The surface this nanobody covers on the penicillinase repressor from Halobacteria has two parts: a helix near the start of the chain, where polar and hydrophobic side chains lie side by side, and a later stretch where a helix runs into a loop. All structures and binding effects described here are computed, and none has been measured in a laboratory.

The target, possibly a single domain of the protein: MTMRDQIWNAALEQLVAKGKFKAAEVMDELDLSERQRQTVRRTLRQLEEQGWLSRESKQSGIWRLGKKGRMLLNVSEDTIDESRE

The starting nanobody: QVQLVESGGGLVQAGGSLRLSCTASGRTSSIKYMAWFRQAPGKERDRVSAIFLSGGITWYHDSVKGRFTISRDNAKNTVYLQMNSLKPEDTAVYYCAADEFLLRLVGGNPDYWGQGTQVTVSS

Modelled complex:
């Protein structure tokens, strides 16, 4: 899998488990170093542009499923949060 | 190099229950997720439920949430689907699936599939 696919897979795992994530959690799961932070953040922004992820603002460090991601999983954002608690 | 074998399908009255089993064999160390899919006649295969083999985090399609429970027995390399309060619309061939990556699994293209087991719910 490409680095982009690995980042997306790790993000999806966090979203299914917790309903949200920070970039650092994806980096920790993938054992990535700080020098790779900008690559991770760029990839997350691309996924947001494509509708897979969302944030409240461009300044937010908290990522959630976007509309396209919720359609893929056929669940609401609240349903995902409840299934992990 | 992973084989998945489903069992436990059958005919049941609406409101009844069935328990499906899926046993993995072969190079099972390479799989991290298992899931149940189903395919009704004339329809595409749909995701039903999934489980992380490490940690046991679960996911359910909204149409089965509260009625179906996925579980695992790591000692037996087996995943179960307990199906309660069955409805005629649950009638389908149920497939076990497994993959190393969640993204492939939820995208409907996992590396490993079972042969399927028929579940028929009569009204």
């Amino acid at each position: 899998m490409t680095m982009r696919d690995q980042i997306w897979n790790a993000a999806l795992e966090q979203l299914v488990a917790k309903g949200k994530f920070k970039a650092a959690e994806v980096m920790d799961e993938l054992d990535l170093s700080e020098r790779q932070r900008q690559t991770v953040r760029r990839t997350l922004r691309q996924l947001e542009e494509q509708g897979w992820l969302s944030r409240e603002s461009k300044q937010s460090g908290i990522w959630r499923l976007g509309k396209k991601g919720r359609m893929l999983l056929n669940v609401s954002e609240d349903t995902i949060d409840e299934s992990r608690e | 190099q992973v084989q998945l074998v489903e069992s436990g399908g059958g005919l049941v009255q609406a409101g009844g229950s069935l328990r499906l089993s899926c046993t993995a064999s072969g190079r099972t160390s390479s799989i991290k997720y298992m899931a149940w899919f189903r395919q009704a006649p004339g329809k595409e295969r749909d995701r039903v439920s999934a489980i992380f083999l490490s940690g046991g985090i679960t996911w359910y399609h909204d149409s089965v949430k509260g009625r179906f429970t996925i579980s695992r027995d790591n000692a037996k390399n087996t995943v179960y689907l307990q199906m309660n309060s069955l409805k005629p619309e649950d009638t389908a061939v149920y497939y076990c699936a497994a993959d190393e990556f969640l993204l492939r699994l939820v995208g409907g293209n996992p590396d490993y599939w079972g042969q399927g087991t028929q579940v028929t719910v009569s009204s």

Along the early helix, binder Y33 in CDR1 hydrogen-bonds to target E13, while F52 and I57 in CDR2 cover target E13, V16 and A17. In CDR3, the backbones of L102 and L103 hydrogen-bond to target N9. Binder R47, W59, H61 and V106 meet the later stretch, target L72 to N74. Each variant makes its swaps in the binder and is compared with the parent, the best design so far.

## Variant 1: F101Y

As far as predicted binding goes, F101Y is neutral. Either ring lies against target M1 and N9, and the added hydroxyl finds no new partner. The starting design remains the parent.

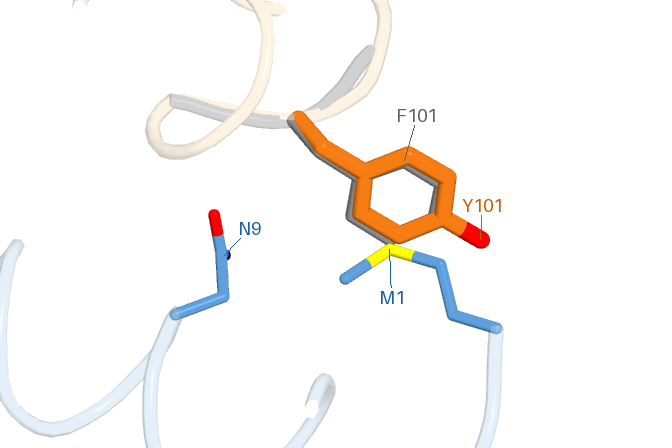
F101Y is shown with the old side chain in gray, the new one in orange, and target M1 and N9 in blue. Each close-up shows one of several predicted models, with close polar atoms joined by dashes; the description keeps to bonds found in a majority of the models.

## Variant 2: Y33S, F52V, L103Y

The modeled complex suggests that Y33S, F52V and L103Y together loosen binding. The shorter serine and valine both lose target E13. Tyrosine 103 keeps the backbone bond to target N9 but leaves W8 for M1 and D5, and the binder sits differently. No single swap can be blamed, and none is kept.

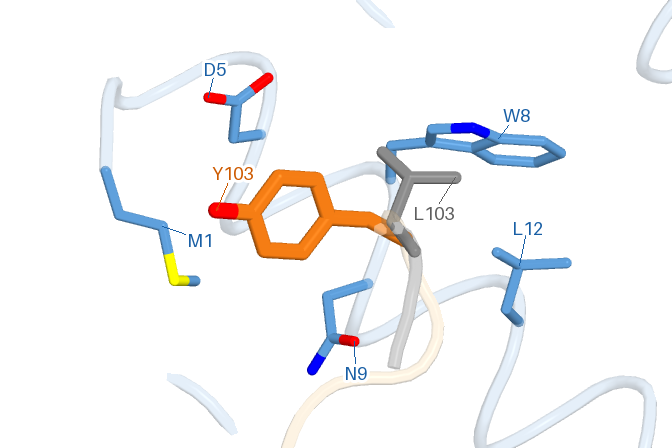
L103Y is shown with target M1, D5, W8, N9 and L12.

## Variant 3: L102E

L102E is predicted to be strongly unfavorable for binding. The parent's leucine rests against target L12 and E13, whereas the variant cannot be placed reliably on the target. A carboxylate probably fares badly between a hydrophobic side chain and another acid. Leucine stays.

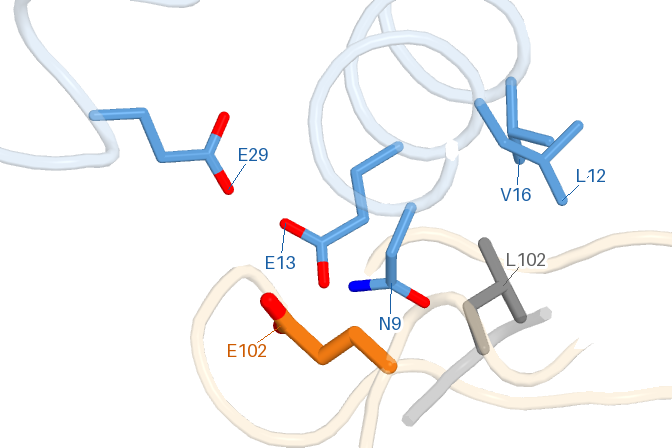
L102E is laid onto the parent's pose, near target N9, L12, E13 and V16.

## Variant 4: Y33K, F101Y

For predicted binding, Y33K with F101Y is highly detrimental. No dependable arrangement emerges, so there is no telling whether lysine could replace the tyrosine's hydrogen bond to target E13. Since F101Y alone is neutral, suspicion falls on the lysine in this setting. The pair is dropped.

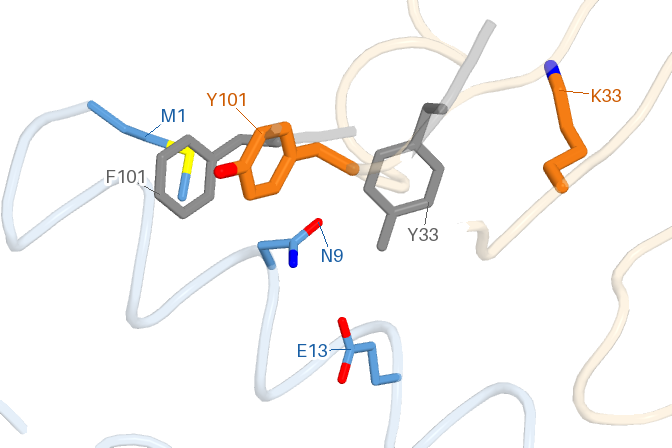
F101Y and Y33K appear with target M1, N9 and E13.

## Variant 5: F52T, F101Y, P110A

The model suggests that F52T, F101Y and P110A leave binding about the same. Threonine gives up the ring's contacts with target E13 and V16, while binder V106 gains target L72. Position 101 keeps its partners, and position 110 has no lasting contact either way. The ring at 52 seems dispensable in this combination, but the parent stands.

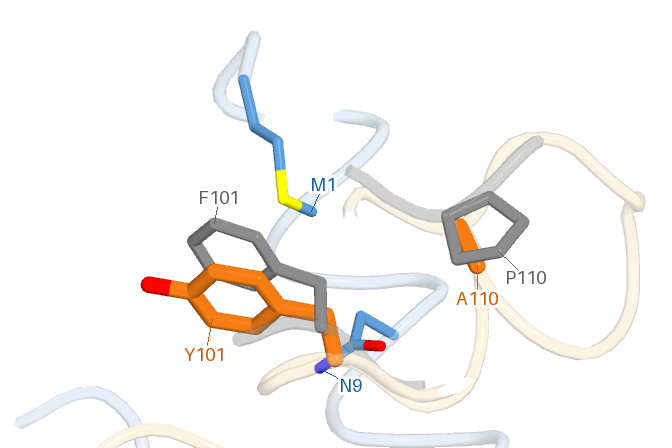
F101Y and P110A appear with target M1 and N9.

## Variant 6: I57V, F101Y, G107Q

Together, I57V, F101Y and G107Q are predicted to be strongly favorable. Valine meets both target V16 and A17, where isoleucine meets only A17. Binder Y101 stays against target M1 and N9, and Q107, like the glycine it replaces, makes no persistent contact. Elsewhere, binder L103 gains target D5 and binder V106 gains target L72. The smaller residue at 57 may let the loop settle against the helix, although this variant cannot divide the credit. All three swaps pass into the new parent.

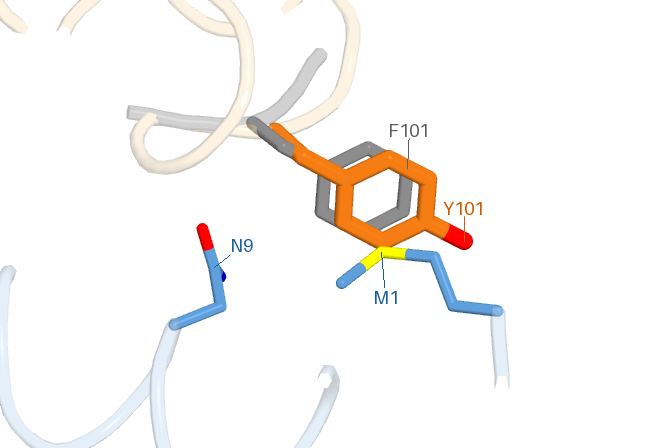
F101Y is shown beside target M1 and N9.

## Variant 7: F52R, Y101F

As far as computed binding goes, F52R with Y101F is detrimental. Arginine only grazes target E13 and loses V16, and the binder shifts, while position 101 keeps its contacts. The arginine is the likelier cause: it brings a charge to a partly hydrophobic site without forming a salt bridge. Neither swap is kept.

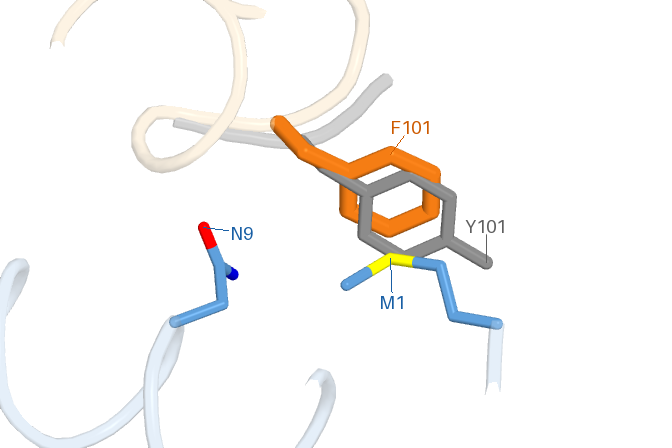
Y101F is shown beside target M1 and N9.

## Variant 8: V57T, T58L, W59L

In the modeled complex, V57T, T58L and W59L make little difference to binding. Threonine, shaped much like valine, holds target V16 and A17, and position 58 still only brushes V16. Leucine 59 trades the tryptophan's firm contact with target L73 for light ones with L73 and V75, which binder R47 and D62 respectively now engage. Gains and losses may cancel, and the parent is unchanged.

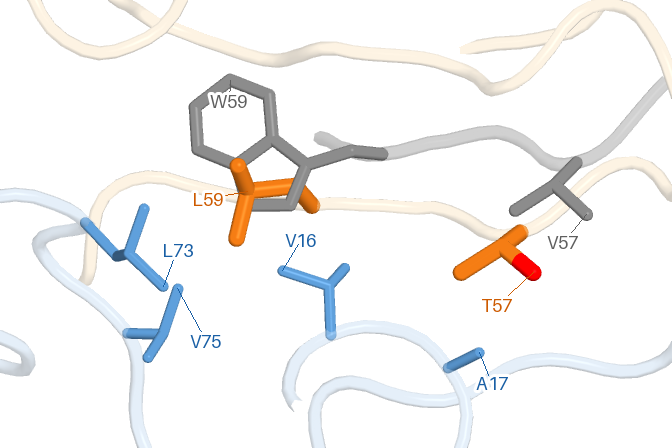
W59L and V57T appear with target V16, A17, L73 and V75.

## Variant 9: Y33K

Y33K alone is predicted to be strongly unfavorable. The hydrogen bond to target E13 disappears, and lysine finds no stable partner despite its complementary charge. The binder shifts, its W59 reaching target N74 and its V106 reaching target W8 and W52. Meanwhile binder F52 loses target E13, binder V57 loses target A17, and binder H61 loses its hydrogen bond to target N74. Tyrosine seems to help position this parent, and it stays.

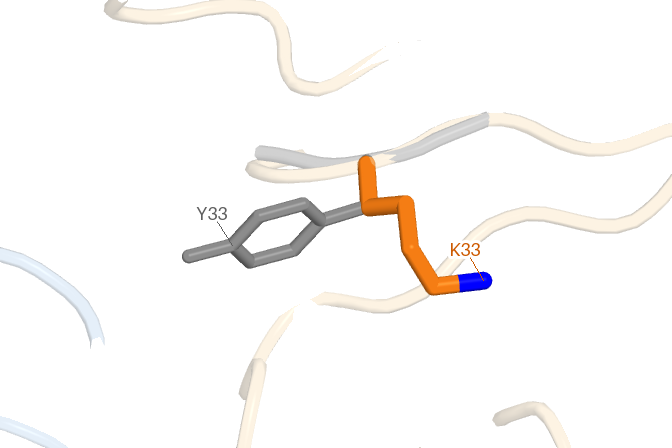
Y33K is shown with the parent laid onto the variant's pose.

## Variant 10: V57I

For predicted binding, V57I is detrimental. Isoleucine keeps target A17 but loses V16, so its extra carbon apparently spoils the fit. This reversal isolates one swap from variant 6 and supports a share of that gain for valine, which is retained.

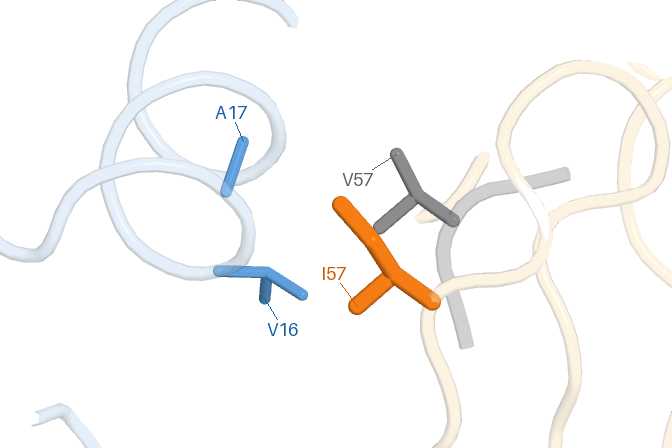
V57I is shown beside target V16 and A17.

## Variant 11: V57N, Y101E

The modeled complex suggests that V57N with Y101E greatly loosens binding. Polar asparagine loses target V16 and scarcely reaches A17. Glutamate keeps target M1 but loses N9 and brings its negative charge near that of D5. The binder's neighboring leucines also slip, L102 from target V16 and L103 from its packing against target N9 and L12. Lost hydrophobic contact and repulsion may both contribute, and the pair is discarded.

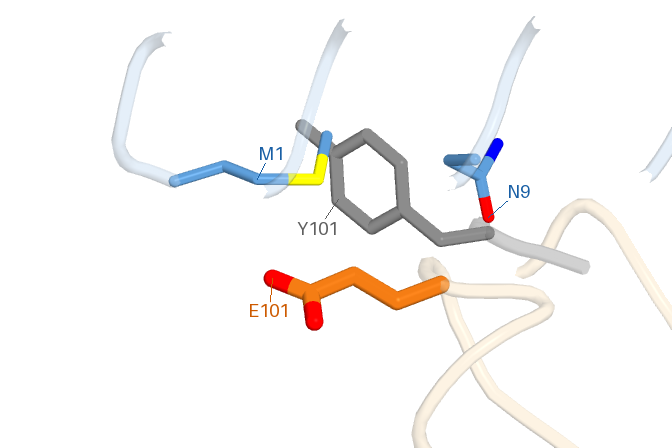
Y101E is shown beside target M1 and N9.

## Variant 12: T58S

T58S is computed to be unfavorable for binding. The residue's faint contact moves from target V16 to T79. Binder W59 gains target V75, but binder F52 comes away from target E13 and V16. The branched threonine may support the shape of CDR2, which would explain why so marginal a contact matters. Threonine stays.

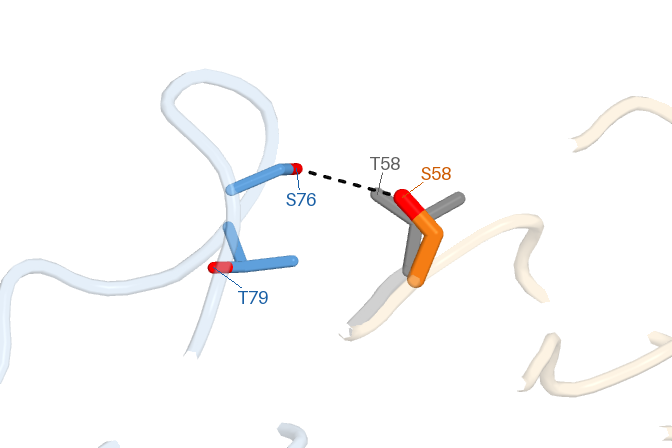
T58S appears with target S76 and T79, with the parent laid onto the variant's pose.

## Variant 13: L102E

As far as predicted binding goes, L102E is highly detrimental in this parent too. Leucine here covers target L12, E13 and V16, and with glutamate the model again finds no trustworthy placement. The repeat strengthens the inference that this site needs a nonpolar side chain, and leucine is kept.

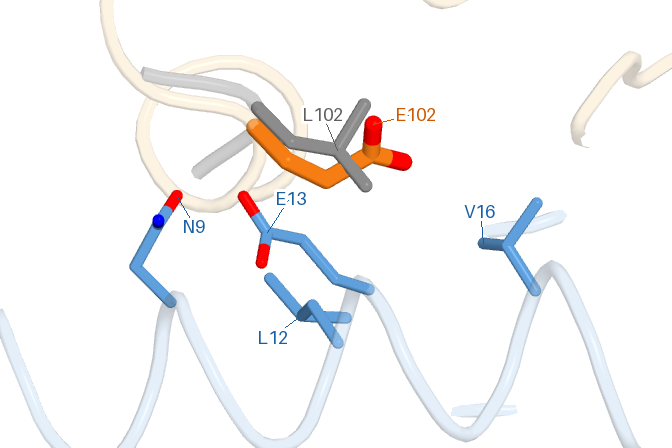
L102E is laid onto the parent's pose, beside target N9, L12, E13 and V16.

## Variant 14: L53W, V57I

The model suggests that L53W with V57I loosens binding. Neither residue at 53 engages the target steadily, and isoleucine again covers only part of valine's site, this time target V16 without A17. V57I is unfavorable alone and could account for the result. Both swaps are dropped.

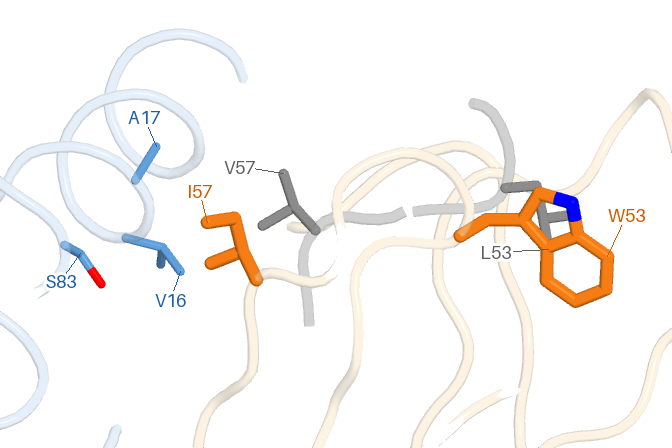
V57I and L53W appear with target V16, A17 and S83.

## Variant 15: W59L

W59L is predicted to be favorable for binding. In place of the tryptophan lying on target L73, leucine skims V16, L73 and V75. Binder R47 now rests against target L73 and hydrogen-bonds to its backbone, and binder D62 meets target V75, although binder H61 loses its bond to target N74. Removing the bulky ring plausibly lets the framework approach. The same gains appear in variant 8, where the accompanying swaps may offset them. This variant becomes the parent.

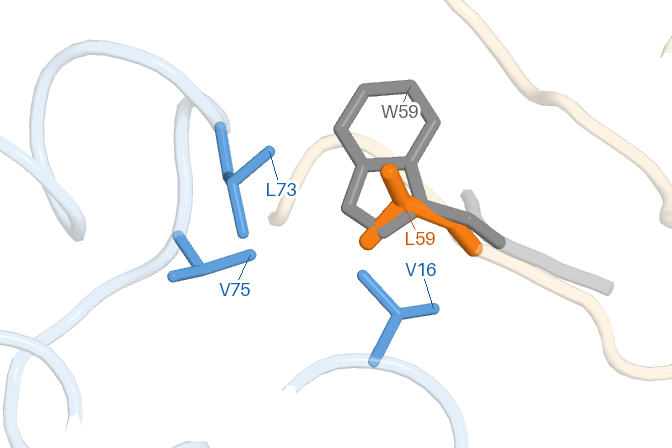
W59L is shown with target V16, L73 and V75.

## Variant 16: Y33K, D111K

For predicted binding, Y33K with D111K is beneficial. Lysine 33 replaces the hydrogen bond to target E13 with a salt bridge, and the backbone of binder L102 also bonds to that glutamate, while binder D62 loses a hydrogen bond to target T79. Position 111 has no lasting target contact before or after.

The contrast with variants 4 and 9 shows that charge alone is an incomplete explanation. Binder L59, K111 or both may allow the lysine to pair, but these variants do not separate their roles. Both swaps enter the new parent.

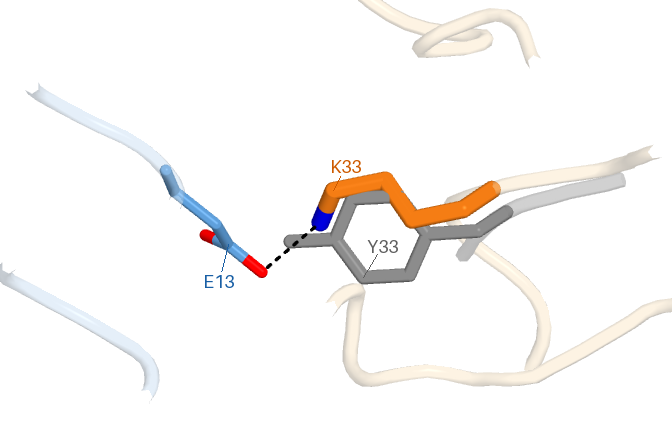
Y33K is shown beside target E13.

## Variant 17: E100H

The modeled complex suggests that E100H leaves binding essentially unchanged. Either side chain at this CDR3 position only brushes target E13, perhaps too lightly for removal of a like charge to matter. The parent stands.

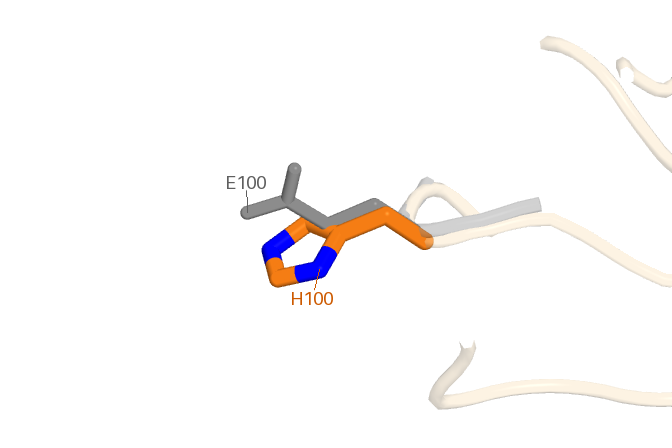
E100H is shown in close-up.

## What the target asks of a binder

The best design overall is variant 16, which carries Y33K, I57V, W59L, F101Y, G107Q and D111K. It is predicted to bind far better than the starting nanobody, and its interface is modeled with confidence.

Its sequence: QVQLVESGGGLVQAGGSLRLSCTASGRTSSIKKMAWFRQAPGKERDRVSAIFLSGGVTLYHDSVKGRFTISRDNAKNTVYLQMNSLKPEDTAVYYCAADEYLLRLVQGNPKYWGQGTQVTVSS

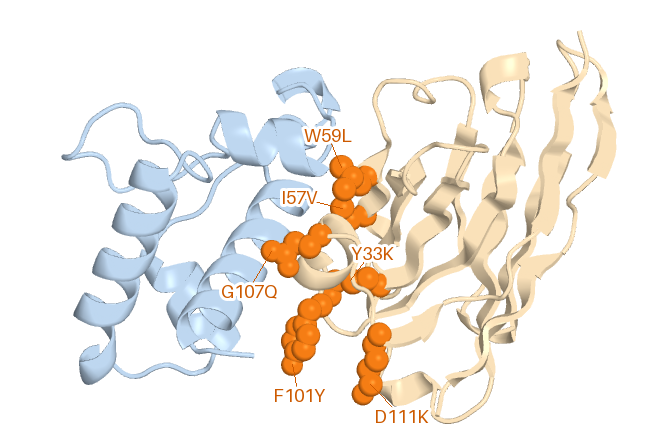
The whole final complex shows the target in pale blue, the binder in pale orange, and the side chains that differ from the start as orange spheres.

Along the early helix, the predictions favor hydrophobic cover anchored by backbone hydrogen bonds. Binder L102 and L103 bond to target N9 and between them cover W8, L12 and V16, while an aromatic ring at binder 101 lies against target M1 and N9. Target V16 and A17 suit a small branched residue at binder 57, preferably valine, with threonine beside it at 58. Binder F52 adds cover but is not always required. Target E13 takes a polar partner at binder 33: tyrosine, or lysine, which is favored only in the design that also has L59 and K111.

At the later stretch, the predictions favor leucine over tryptophan at binder 59. Binder R47 then bonds to the backbone of target L72 and L73, which binder V106 also covers, and framework H61, D62 and K65 engage target N74, V75 and T79.

The predictions weigh most clearly against glutamate at binder 102, and also against isoleucine at 57 and serine at 58. Glutamate at 101, asparagine at 57, arginine at 52 and the trio of S33, V52 and Y103 look best avoided too, though that evidence comes only from combined swaps.